User: The target is a bacterial DUF2185 domain-containing protein.

Target sequence: MGRRVRAGDRSILDVLLGMDKQFKLGPDDLRPLATGRGGCVATDGIVVDGRLVGVMIREATNRPNDSGWMFEGAGESPEEVTDRSRWGVYDVNTIANYDPAIIEHLDAPPGTVCLRDPSGIIRLPEGAARAFLSRE

Starting minibinder: MKLTVDELLELLLEEIEDLDTEDEAIEELEELIEEYLEGEDAEEEYKVRGMDKEMFISFSARAIYNQIMLYEKNK

In silico complex, binder last:
Amino acid sequence: MGRRVRAGDRSILDVLLGMDKQFKLGPDDLRPLATGRGGCVATDGIVVDGRLVGVMIREATNRPNDSGWMFEGAGESPEEVTDRSRWGVYDVNTIANYDPAIIEHLDAPPGTVCLRDPSGIIRLPEGAARAFLSRE
Amino acid sequence: MKLTVDELLELLLEEIEDLDTEDEAIEELEELIEEYLEGEDAEEEYKVRGMDKEMFISFSARAIYNQIMLYEKNK
């Protein structure tokens, strides 16, 4: 039987859990801007680097407390967004504290893609959203 | 020498590959994370993410499961 991951393999789990990141906002900085919306995933471009949200995508989910949202920072390279160590899990309210511009879009249905342009965060029409998602 | 992310994902895949369902795999990952956190002073890690411990474990297990499945698909 080969080596197995165990509770005692702490350095392995630290990496996957994203422990000890240098977040821009501390716990006492978080205000209730968009509470009760569940969890999401987001890149370090937002929470470590302090970038505004550049891409937000909502996927369907059937799990409680999962918003279905994923957030990428503005100007992140393809290398940054595909680096798994640069992703983490957050309450949606936490990401709203980094960029309140997301709040007006949080009720959008699964399949929604929003992109940042100079005017703010805009929602793509359905056909453009489908084209964007198929590029992956 | 430390493990790479891919080596970590391979070890976790071996841990869960004999399980019959996604739910069982996620429960196994939650158990691993919970056991890890019992030895850690991790309260700030949850709070800075806007989460309590249960939410952090739940979301982290699903995120790790998805990474394992993507790794398996692409290797």

Model: All structures and binding effects here are model predictions, so experiments might show something different.

User: The first design changes binder Tyr36 to Phe and Phe59 to Tyr. Tyr36 hydrogen-bonds to target Asp14, while Phe59 rests against target Gly39, Asn65, Asp66 and Val89. What happens?

Model: The pair is predicted to diminish binding, so the starting design remains the template. Tyr59 adds hydrogen bonds to target Gly39, Asn65 and Asp66, but Phe36 loses the bond to Asp14. Either substitution could be responsible.

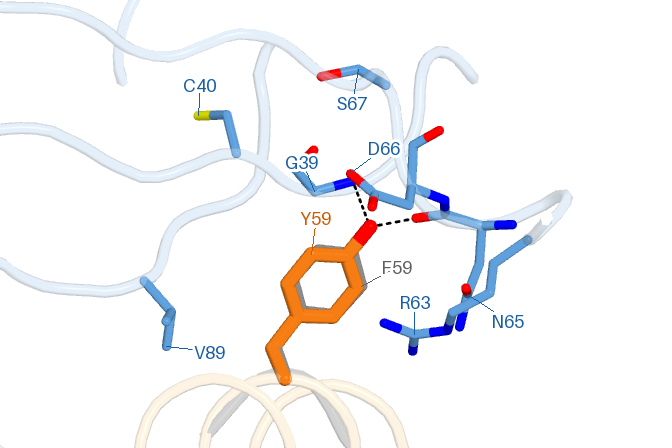
Phe59 to Tyr near Gly39, Asn65 and Asp66, with the old side chain gray, the new orange and target residues blue. These views use one predicted model apiece and draw its polar contacts as dashes; the description keeps to bonds found in a majority of the models.

User: What about Glu22 to Val and Leu70 to Tyr? The originals graze target Arg63 and Arg84, respectively.

Model: Predicted binding hardly moves, and the template stays. Val22 has no lasting contact and Tyr70 only brushes Arg84, so both seem peripheral.

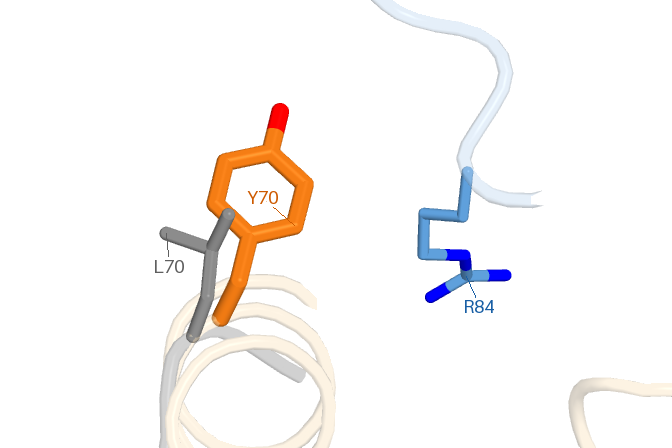
Leu70 to Tyr beside target Arg84.

User: Next are Arg49 to Leu and Met51 to Thr. Arg49 hydrogen-bonds to the target's Gly18 backbone and contacts Phe23 and Tyr90; Met51 lies against Val89 and Tyr90.

Model: This is predicted to destabilize the complex severely and is discarded. No reliable binding arrangement emerges. Leucine lacks arginine's hydrogen-bond donors and threonine offers less nonpolar surface than methionine, so either loss may matter.

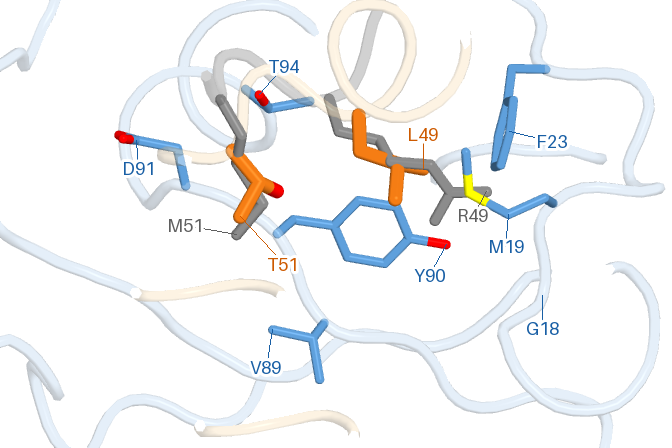
Arg49 to Leu and Met51 to Thr near target Phe23, Val89 and Tyr90.

User: And Leu8 to Ala with Arg62 to Ile? Leu8 touches target Ile12 and Leu16, and Arg62 sits against target Arg63.

Model: Together they are expected to enhance affinity, and this becomes the template. Ala8 and Ile62 keep those partners, while binder Val5 gains contact with target Val15 and Arg84. Removing a positive charge beside Arg63 plausibly relieves repulsion, though Ala8 may contribute too.

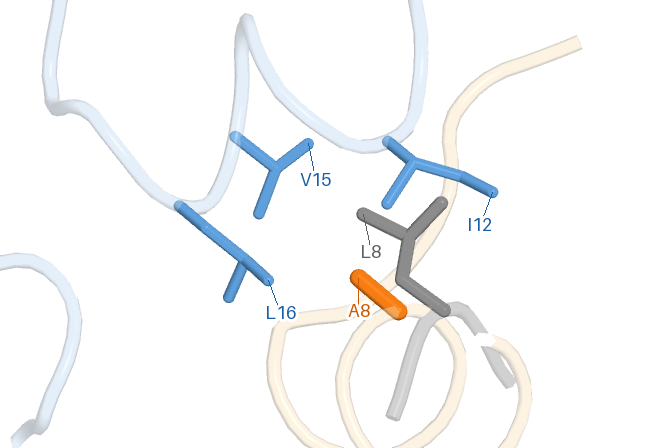
Leu8 to Ala beside target Ile12, Val15 and Leu16.

User: How do Leu11 to Tyr and Tyr36 to Gly fare? Leu11 touches target Ile12, and Tyr36 covers Leu13, Leu17 and Met19 while bonding to Asp14.

Model: Affinity is expected to stay similar, leaving the template unchanged. Tyr11 keeps Ile12 and hydrogen-bonds to target Asp9, while Gly36 retains only a backbone bond to Arg10. Either the ring at 36 is dispensable or Tyr11 compensates.

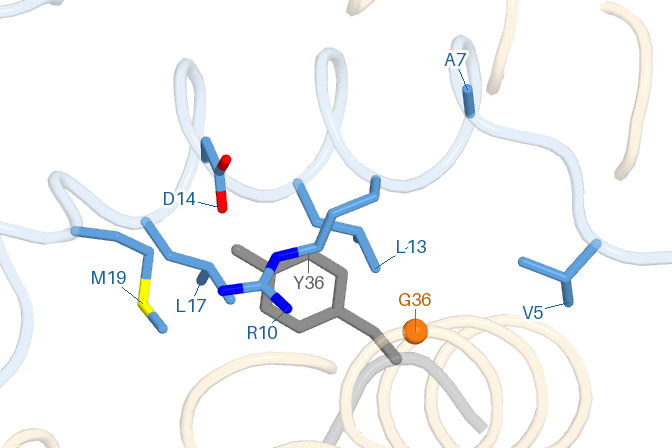
Tyr36 to Gly near target Arg10, Leu13, Asp14 and Leu17.

User: Suppose we change Leu3 to Glu and Ile64 to Val. Leu3 meets target Ser11 and Ile12, and Ile64 meets Leu16.

Model: That design is predicted to bind worse and is dropped. Glu3 loses its hold on the target, while Val64 still reaches Leu16. A charge probably suits Ile12 poorly, although the shorter valine could also cost something.

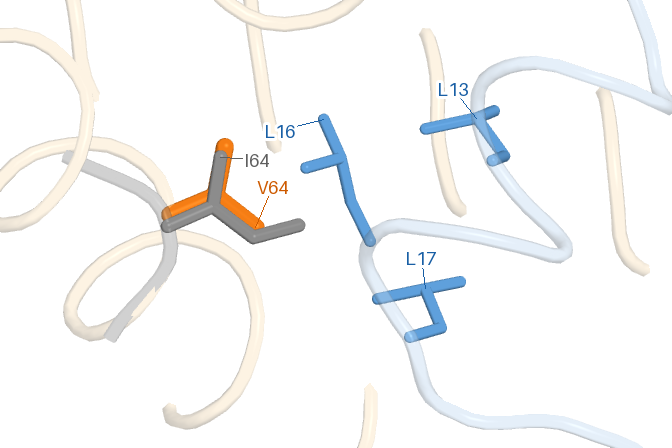
Ile64 to Val near target Leu13, Leu16 and Leu17.

User: What of Met55 to Gln and Ile62 to Val? Met55 contacts target Gly38 and Asn65, and Ile62 contacts Arg63.

Model: These are expected to hurt, so neither is kept. Gln55 trades its packing for a hydrogen bond to target Asp91, and Val62 stays against Arg63. The new bond may not repay the lost packing and the cost of shedding water.

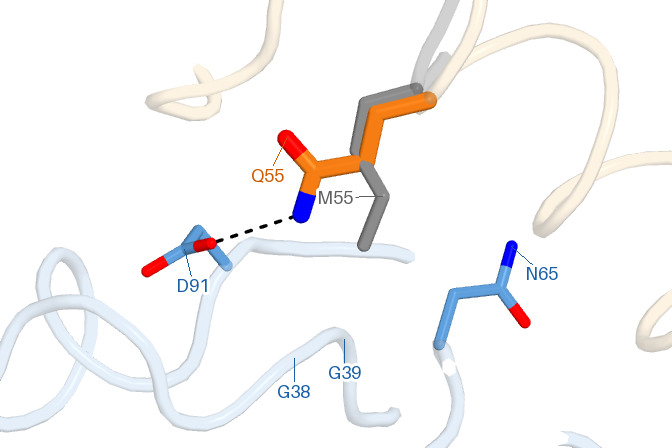
Met55 to Gln near target Gly38, Asn65 and Asp91.

User: Now take Leu32 to Ala and Met51 to Glu. Leu32 skims target Val5 and Leu13; Met51 rests on Val89, Tyr90 and Asp91.

Model: Binding is predicted to diminish sharply, with no credible docked structure, and the template stands. Glu51 would put a negative charge beside Asp91 and nonpolar Val89, a likely mismatch. Ala32 might also weaken the binder's own fold.

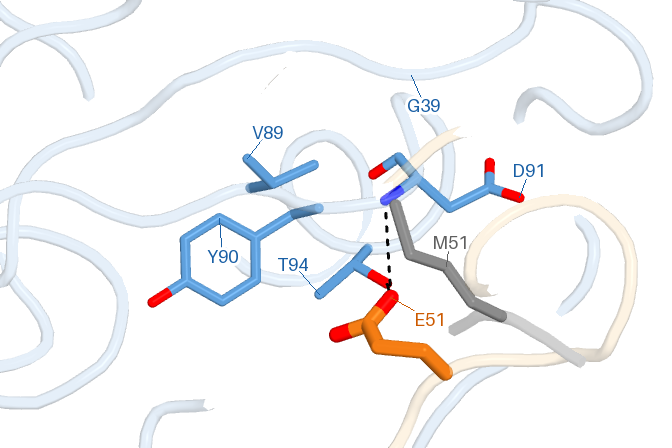
Met51 to Glu beside target Val89, Tyr90 and Asp91.

User: How about Leu9 to Trp and Arg49 to Gln? Leu9 touches target Leu16, and Arg49 hydrogen-bonds to the backbone of Leu17, Gly18 and Val89.

Model: The design is predicted to bind far worse and is set aside. Trp9 keeps Leu16 and adds target Arg84. Gln49 retains main-chain bonds to Asp91 and Thr94 but loses those to Leu17, Gly18 and Val89, along with the Phe23 contact. A shorter, neutral side chain probably serves this site poorly, though Trp9 may share the blame.

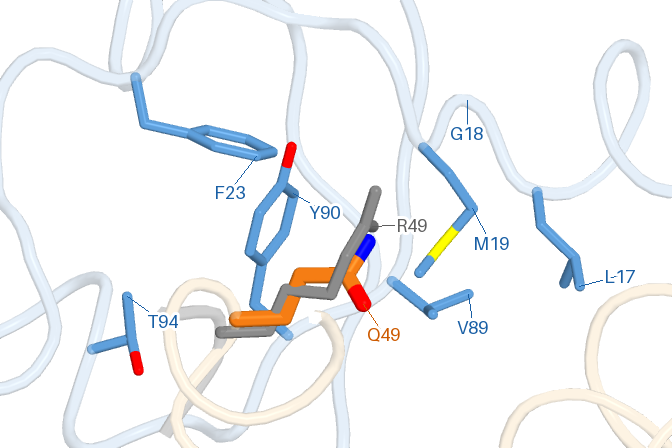
Arg49 to Gln near target Leu17, Gly18, Phe23 and Val89.

User: What do Asp18 to Ser and Glu28 to Gln do? Neither original has a persistent target contact.

Model: They are predicted to make little difference and are not adopted. Both replacements also stay clear of the target, which probably explains it.

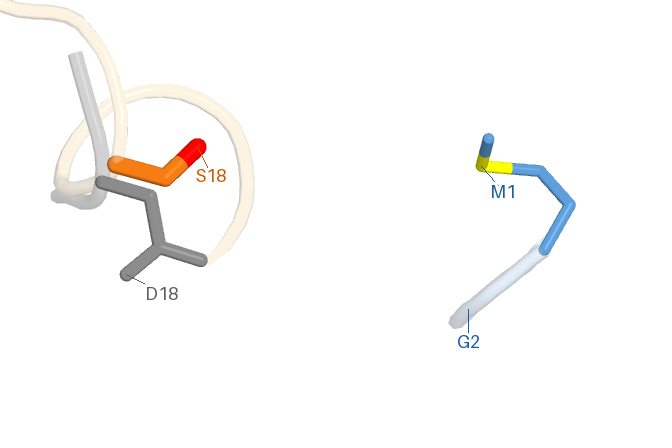
Asp18 to Ser, shown with target Met1 and Gly2.

User: Consider Val48 to Ala with Arg49 to Lys. Val48 touches target Phe23, Gly26 and Pro27, next to Arg49's network of bonds.

Model: Expected affinity is about the same, so the template holds. Ala48 keeps only Phe23. Lys49 loses the Leu17 and Gly18 bonds but still contacts Phe23 and Tyr90 and bonds to Val89's backbone. Set beside leucine and glutamine, this suggests that length and positive charge matter more than arginine's exact bonds.

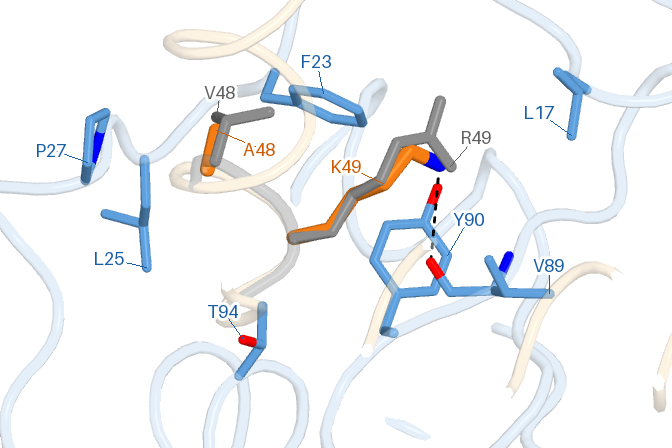
Arg49 to Lys and Val48 to Ala near target Phe23, Pro27 and Tyr90.

User: And Tyr36 to Met with Leu70 to Ala? Tyr36 has its Asp14 bond and nonpolar contacts, while Leu70 has no stable partner.

Model: No real change in binding is predicted, and neither carries forward. Met36 covers target Leu13, Leu17 and Met19 without bonding to Asp14; Ala70 stays free. That bond thus looks optional in this template.

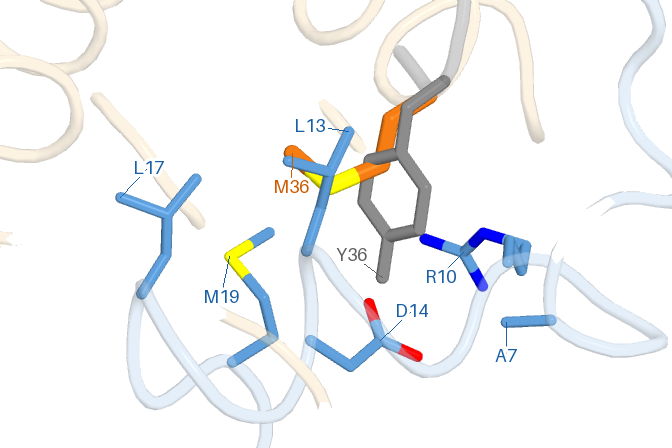
Tyr36 to Met beside target Leu13, Asp14, Leu17 and Met19.

User: What follows from Val48 to Ile and Phe56 to Lys? Val48 sits by target Phe23 and Pro27, and Phe56 lies against Leu17 and Val89.

Model: A large destabilization of the complex is predicted, so the template is retained. The binder has no dependable placement. Burying lysine's charge among nonpolar residues is the likelier cause, though crowding by Ile48 cannot be excluded.

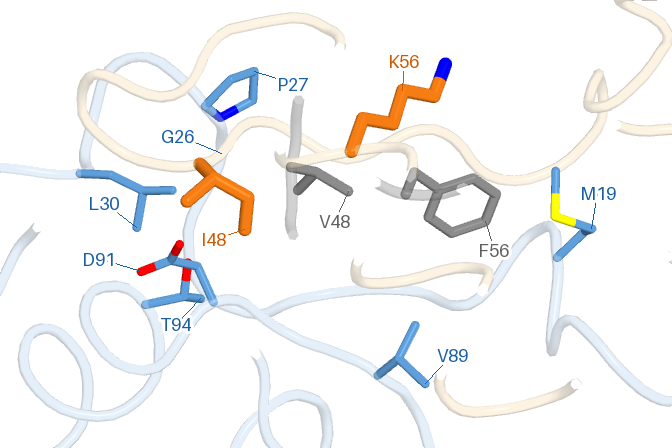
Val48 to Ile and Phe56 to Lys, overlaid on the template's pose near target Met19, Pro27 and Val89.

User: What if Phe59 to Tyr is paired with Leu70 to Tyr? Phe59 touches target Gly39, Cys40, Val41, Asp66 and Val89; Leu70 remains unengaged.

Model: This is expected neither to help nor to hurt, and the template stays. Tyr59 hydrogen-bonds to Asp66 and Gly39's backbone but loses Val41, while Tyr70 grazes Arg84. The new bonds may merely replace bonds to water.

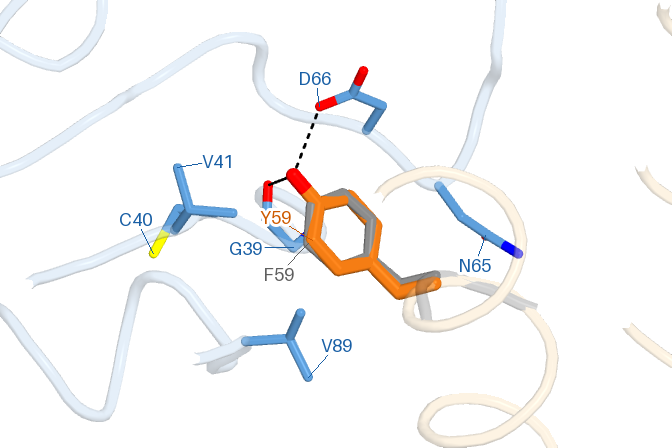
Phe59 to Tyr near target Gly39, Val41 and Asp66.

User: Then Leu3 to Tyr and Ile62 to Ala? Leu3 contacts target Ser11 and Ile12, and Ile62 contacts Arg63.

Model: Predicted binding is comparable, so the template is unchanged. Both replacements keep those partners, although binder Asp23 loses its salt bridge to Arg63. Tyrosine seems to cover Ile12 where glutamate could not. Alanine's tolerance at 62 hints that the earlier valine design suffered mainly from Gln55.

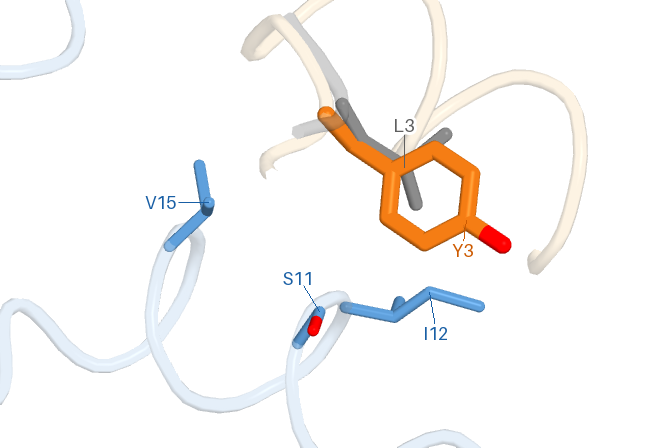
Leu3 to Tyr beside target Ser11, Ile12 and Val15.

User: How do Leu9 to Trp and Leu11 to Trp do? The leucines touch target Leu16 and Ile12, respectively.

Model: They are expected to reduce affinity and are left behind. Both keep their partners, with Trp9 adding target Arg84 and Trp11 adding Asp9, but binder Val5 loses Arg84. The bulky rings may disturb how the first helix seats.

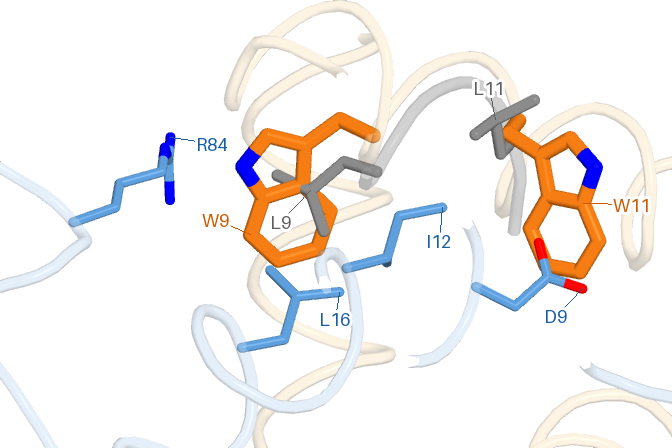
Leu9 to Trp and Leu11 to Trp near target Asp9, Ile12, Leu16 and Arg84.

User: What about Met51 to Phe and Leu70 to Glu? Met51 lies on target Val89, Tyr90 and Asp91, and Leu70 has no lasting contact.

Model: The pair is predicted to boost binding and becomes the template. Phe51 keeps those partners and also reaches target Gly39, plausibly filling the site better. Glu70 only brushes Arg84, though their opposite charges could help.

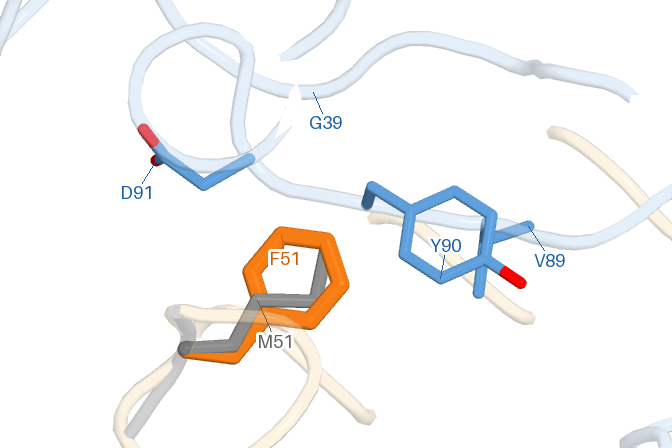
Met51 to Phe beside target Gly39, Val89, Tyr90 and Asp91.

User: Which design is best overall, and what does this target want?

Model: That one, carrying Leu8 to Ala, Met51 to Phe, Arg62 to Ile and Leu70 to Glu. It is predicted to bind better than the start, with a confidently modelled interface.

Final sequence: MKLTVDEALELLLEEIEDLDTEDEAIEELEELIEEYLEGEDAEEEYKVRGFDKEMFISFSAIAIYNQIMEYEKNK

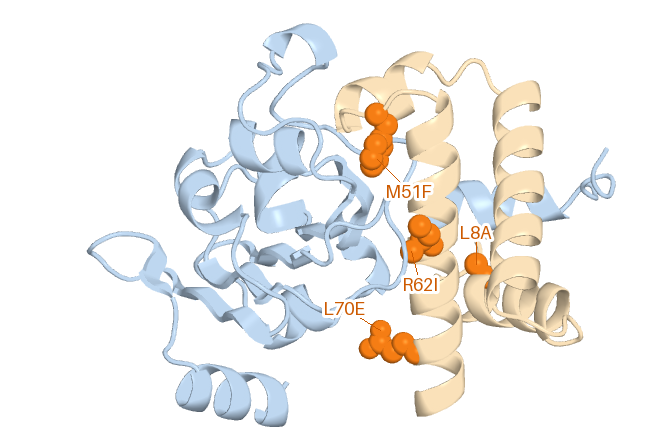
The whole final complex, with the target pale blue, the binder pale orange and side chains that differ from the start as orange spheres.

Substitutions came in pairs, so individual roles are inferred. The predictions favor a long, positive side chain at binder position 49, against target Phe23 and Tyr90, and large nonpolar ones at 51 and 56, near Val89 and Leu17. They favor methionine over glutamine at 55, an aromatic ring at 59, and an uncharged residue at 62, facing Arg63. Over target Ile12 and Leu16, they favor uncharged coverage from position 3 and compact nonpolar residues at 8, 9 and 64. Positions 18, 22, 28 and 70 look permissive, as does 36 in the later designs.

The substitutions to avoid, by these predictions, are leucine or glutamine at 49, small polar or acidic residues at 51, glutamate at 3, lysine at 56 and paired tryptophans at 9 and 11.